Researcher: The target is the thioredoxin domain of yeast dolichyl-diphosphooligosaccharide--protein glycosyltransferase subunit 3: LKLANKSPKKIIPLKDSSFENILAPPHENAYIVALFTATAPEIGCSLCLELESEYDTIVASWFDDHPDAKSSNSDTSIFFTKVNLEDPSKTIPKAFQFFQLNNVPRLFIFKPNSPSILDHSVISISTDTGSERMKQIIQAIKQ

The starting design is an 85-residue minibinder: SPEEVAKARKKVLLKFVEKYEKGELTEEDFNNMVFLIKLFINQELKEKGIPETKEEFKKGLKQYEDIFEKLEKPLAERLKEELLQ

Where do they meet?

Modeller: Binder helix 1 lies against target E42, I43, G44, P88 and S89. Helix 2 runs from target I92, F96 and Q97, past N102 to V104, to the G44 to S46 segment. All structures and binding outcomes here are computed, not measured.

Researcher: What does N to V at position 32 do?

Modeller: The predicted effect is neutral, so the starting design remains the baseline. On helix 2, N32 rests against target I92 and hydrogen-bonds to Q97. Valine only grazes both, suggesting that this bond is dispensable.

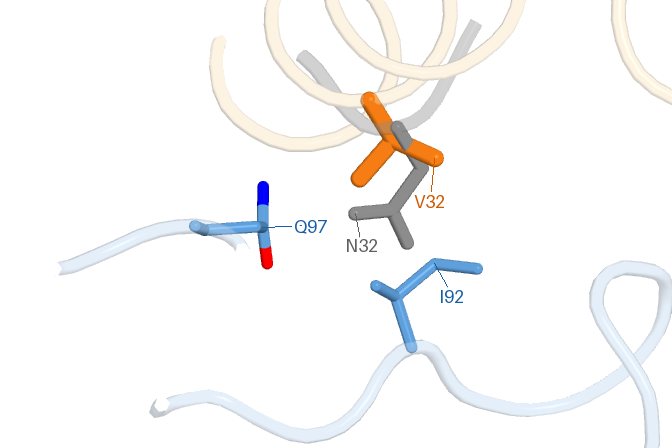
N to V at position 32, with the old side chain gray, the new one orange, and target I92 and Q97 blue. These views use one predicted model apiece and draw its polar contacts as dashes; the discussion ignores those that don't recur across predictions.

Researcher: And A to I at position 8, E to L at 52 and E to S at 69?

Modeller: Predicted binding is about the same, and none is kept. On helix 1, I8 reaches target P41 as well as E42. Loop residue 52 trades its hydrogen bond with target N103 for packing, while position 69, on helix 3, makes no lasting contact.

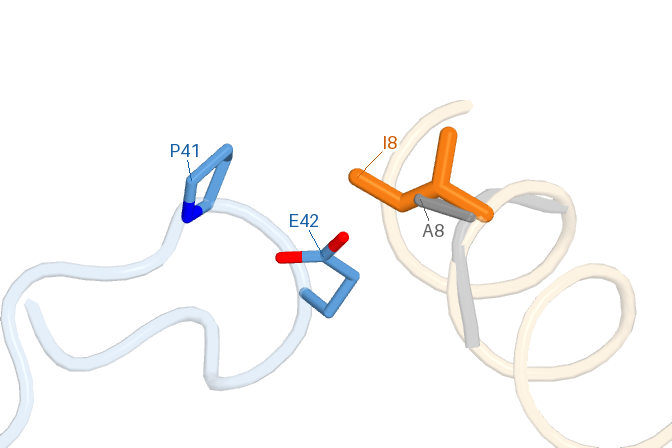
A to I at position 8, beside target P41 and E42.

Researcher: What about E to N at position 47?

Modeller: It is predicted to weaken binding and is dropped. E47, on helix 2, lies against target G44 and C45 and hydrogen-bonds to the backbone and side chain of S46. Asparagine bonds only to the G44 backbone, probably because it is shorter.

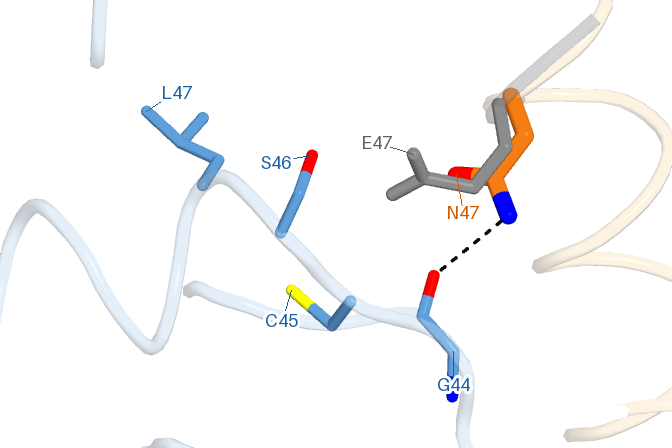
E to N at position 47, with target G44, C45 and S46.

Researcher: And A to K at position 8?

Modeller: This is computed to be slightly favorable and becomes the baseline. Lysine touches target P41 as well as E42. Isoleucine does too in the earlier combination, without a gain, so a positive charge near the target's glutamate may help.

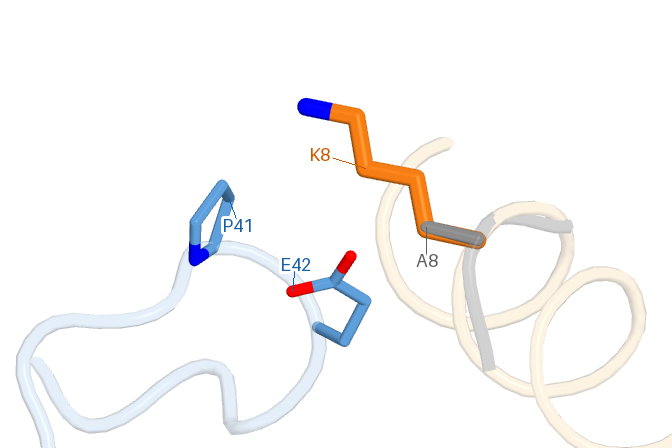
A to K at position 8, near target P41 and E42.

Researcher: How do L to Y at position 39, Q to I at 43 and E to V at 47 fare?

Modeller: They are expected to reduce affinity greatly, so the baseline stands. The original helix 2 residues touch target N103 and hydrogen-bond to V104 and S46. The variant cannot be placed reliably on the target. Added bulk or lost polar groups could be responsible, but this trial cannot separate them.

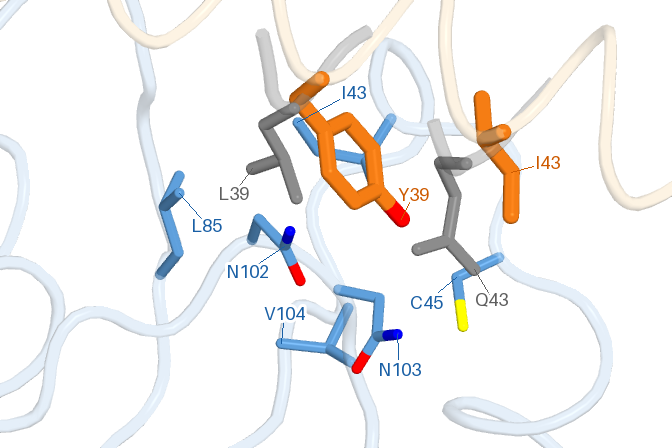
L to Y at position 39 and Q to I at 43, near target I43, C45, N103 and V104.

Researcher: What does E to N at position 47 do with binder K8 present?

Modeller: The design is again predicted to bind worse, and E47 stays. The bonds to target S46 give way to one with the G44 backbone. Extra packing by binder L39 and Q43 apparently fails to compensate.

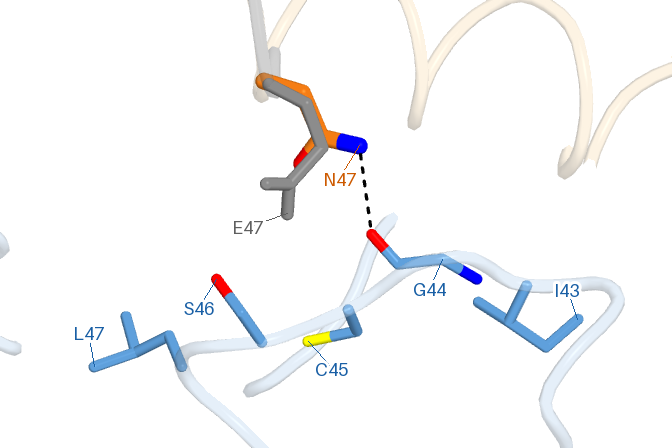
E to N at position 47, alongside target I43 to L47.

Researcher: And V to P at position 5, V to I at 12 and K to I at 46?

Modeller: The predicted effect is slightly positive, and all three enter the baseline. On helix 1, P5 leaves target G44 and brushes E42, while I12 keeps valine's partners, target E42, P88 and S89. On helix 2, I46 still touches target N103 but loses the bond to V104's backbone. The larger I12 may fill its space better, though no change is isolated.

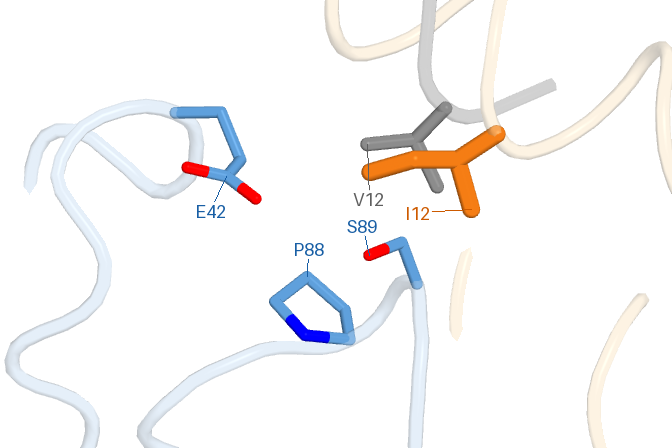
V to I at position 12, against target E42, P88 and S89.

Researcher: What about I to V at position 12, E to N at 47 and L to Y at 84?

Modeller: That set is computed to be unfavorable and is discarded. V12 loses target E42, N47 loses target S46, and binder Q43 lets go of target V104. Position 84, on helix 4, has no stable contact. The result resembles the earlier N47 trials, although valine may contribute.

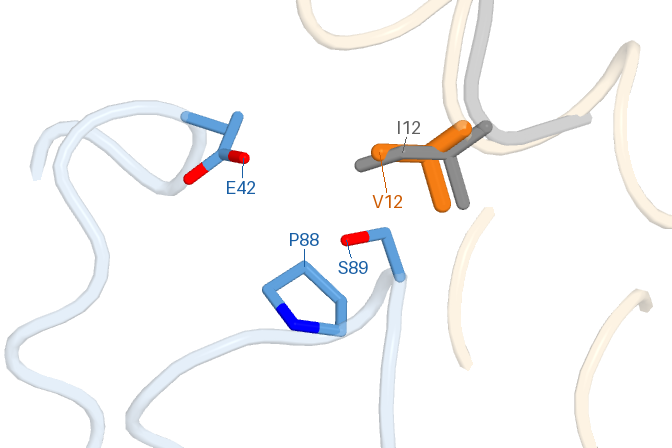
I to V at position 12, with target E42, P88 and S89.

Researcher: And P to N at position 5, L to M at 36 and E to N at 47?

Modeller: Together they are predicted to weaken binding, leaving the baseline unchanged. N5 meets target E42, and M36, on helix 2, adds target L85 to P88 and I92. These gains may be outweighed by the lost bonds to target S46 and reduced packing from binder L39 and F40.

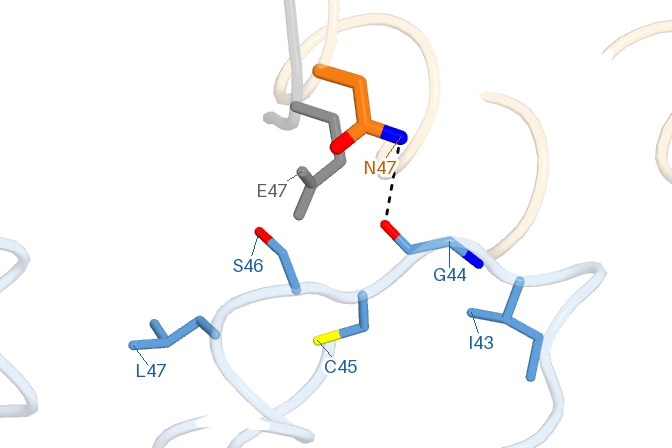
E to N at position 47, near target G44, C45 and S46.

Researcher: How about I to T at position 12, N to I at 31 and N to H at 32?

Modeller: Expected affinity hardly moves, and none is retained. T12 hydrogen-bonds to target E42 and H32 to the backbone of target P88, while positions 31 and 32 lose their bonds to target Q97. The exchanges may roughly cancel.

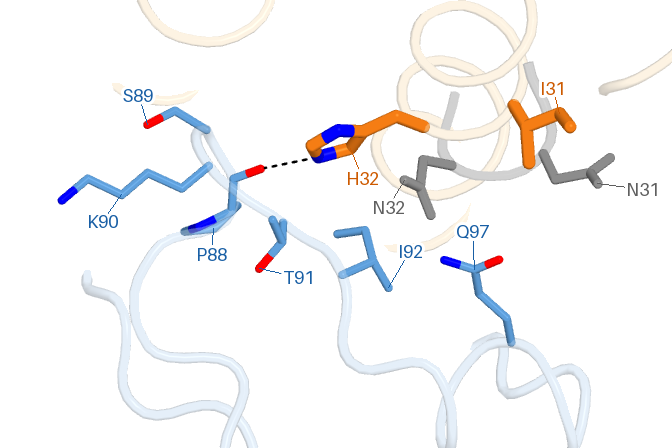
N to H at position 32 and N to I at 31, with target P88, T91, I92 and Q97.

Researcher: And E to G at position 28, N to Y at 32 and F to L at 40?

Modeller: The predicted effect is strongly negative, so these helix 2 changes are dropped. G28 loses faint contacts with target K94 and Q97, Y32 bonds to target P88's backbone instead of Q97, and L40 still touches target I43. The contacts hardly explain so large a loss, though glycine may destabilize the helix and leucine may fill less space.

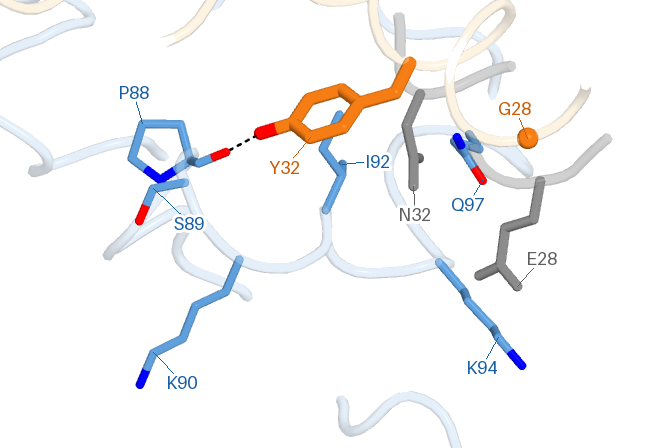
N to Y at position 32 and E to G at 28, near target P88, I92, K94 and Q97.

Researcher: What does L to H at position 39 do?

Modeller: The variant is predicted to bind far worse, so L39 stays. Leucine nestles among target I43, N103 and V104, whereas histidine yields no dependable bound arrangement. This largely nonpolar spot probably disfavors a polar ring, which would also fit the earlier tyrosine combination.

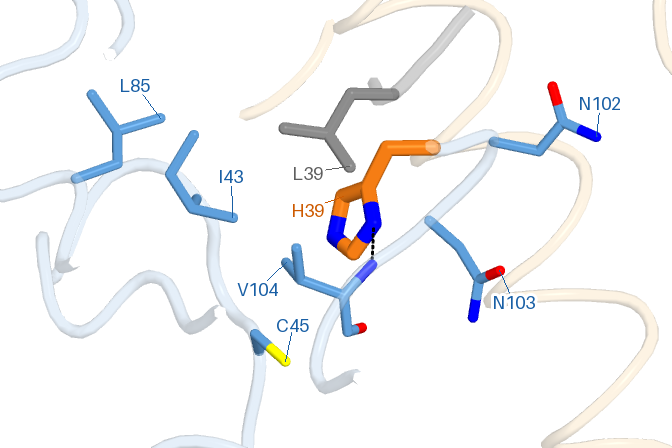
L to H at position 39, among target I43, N103 and V104.

Researcher: And E to N at position 56?

Modeller: It is computed to be neutral and is not kept. Neither side chain makes steady contact with the target from this helix 3 position.

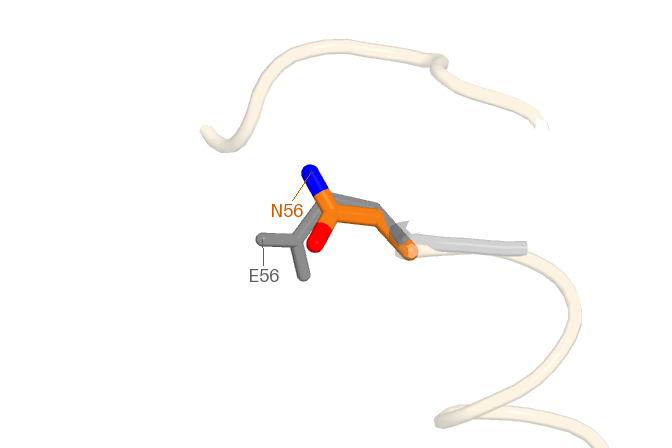
E to N at position 56, with no target residue close enough to show.

Researcher: What about E to N at position 28?

Modeller: Predicted binding is essentially unchanged, as is the baseline. Glutamate skims target K94 and Q97, and asparagine only Q97, so the charge seems to matter little.

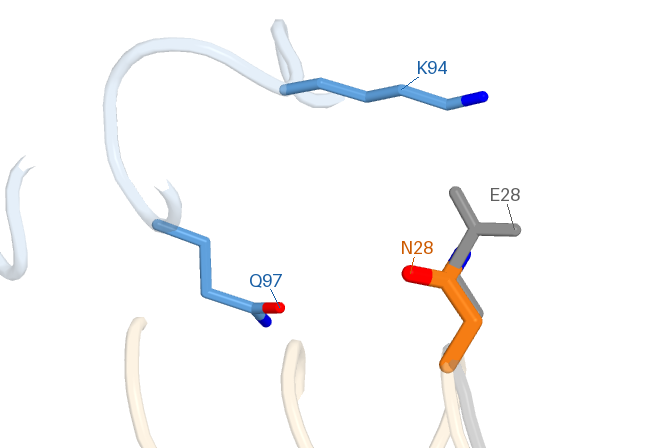
E to N at position 28, beside target K94 and Q97.

Researcher: And K to I at position 8, F to V at 35 and E to N at 47?

Modeller: They are expected to enhance affinity slightly, and all join the baseline. I8 keeps target E42. V35, on helix 2, retains target I92, F96 and Q97 but loses L85, and N47 again bonds to target G44's backbone. Binder K38 gains a hydrogen bond to target N102, and binder L39 and Q43 reach target F96 and C45, respectively. Since N47 alone is unfavorable in earlier predictions, context appears to matter. Perhaps the smaller V35 lets the helix settle differently, but no trial isolates it.

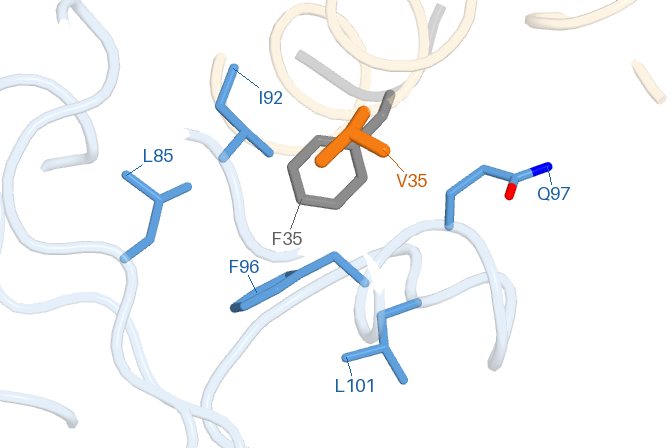
F to V at position 35, with target L85, I92, F96 and Q97.

Researcher: What does F to Y at position 40 do?

Modeller: It is predicted to strengthen binding and is kept. Both rings lie against target I43. Binder Q43 gains target G44 but loses its bond to V104, and other packing shifts in both directions. No hydrogen bond to the target appears for the new hydroxyl, so the contacts leave the gain unexplained.

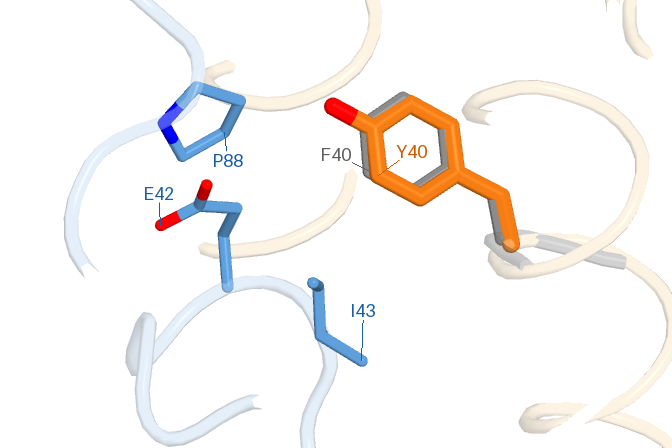
F to Y at position 40, near target E42, I43 and P88.

Researcher: Which design is best overall?

Modeller: The one carrying P5, I8, I12, V35, Y40, I46 and N47, which is predicted to bind far better than the start: SPEEPAKIRKKILLKFVEKYEKGELTEEDFNNMVVLIKLYINQELINKGIPETKEEFKKGLKQYEDIFEKLEKPLAERLKEELLQ

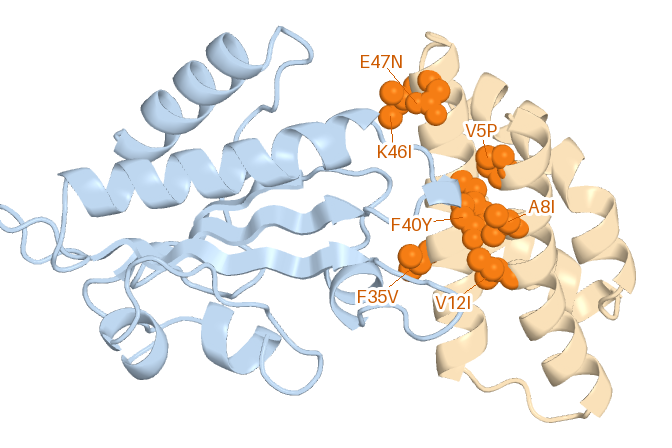
The final complex, with the target pale blue, the binder pale orange and side chains that differ from the start as orange spheres.

Researcher: What does this target want from a binder?

Modeller: The predictions favor nonpolar packing bordered by hydrogen bonds. On helix 1, P5, I8 and I12 cover target E42 while R9 bonds to its backbone. On helix 2, they favor aliphatic V35 and L36 against target F96, Q97, P88 and I92. The clearest single-change evidence supports leucine at 39, against target F96, N103 and V104, and tyrosine at 40, against target I43. Polar binder residues K38, N42 and E52 bond to target N102 and N103, while binder Q43 and N47 engage the target's G44 loop.

The predictions argue against histidine at 39 and against the binder combinations Y39, I43, V47 and G28, Y32, L40. At 47 they favor glutamate in single-change comparisons, with asparagine coming out ahead only in the company of I8 and V35.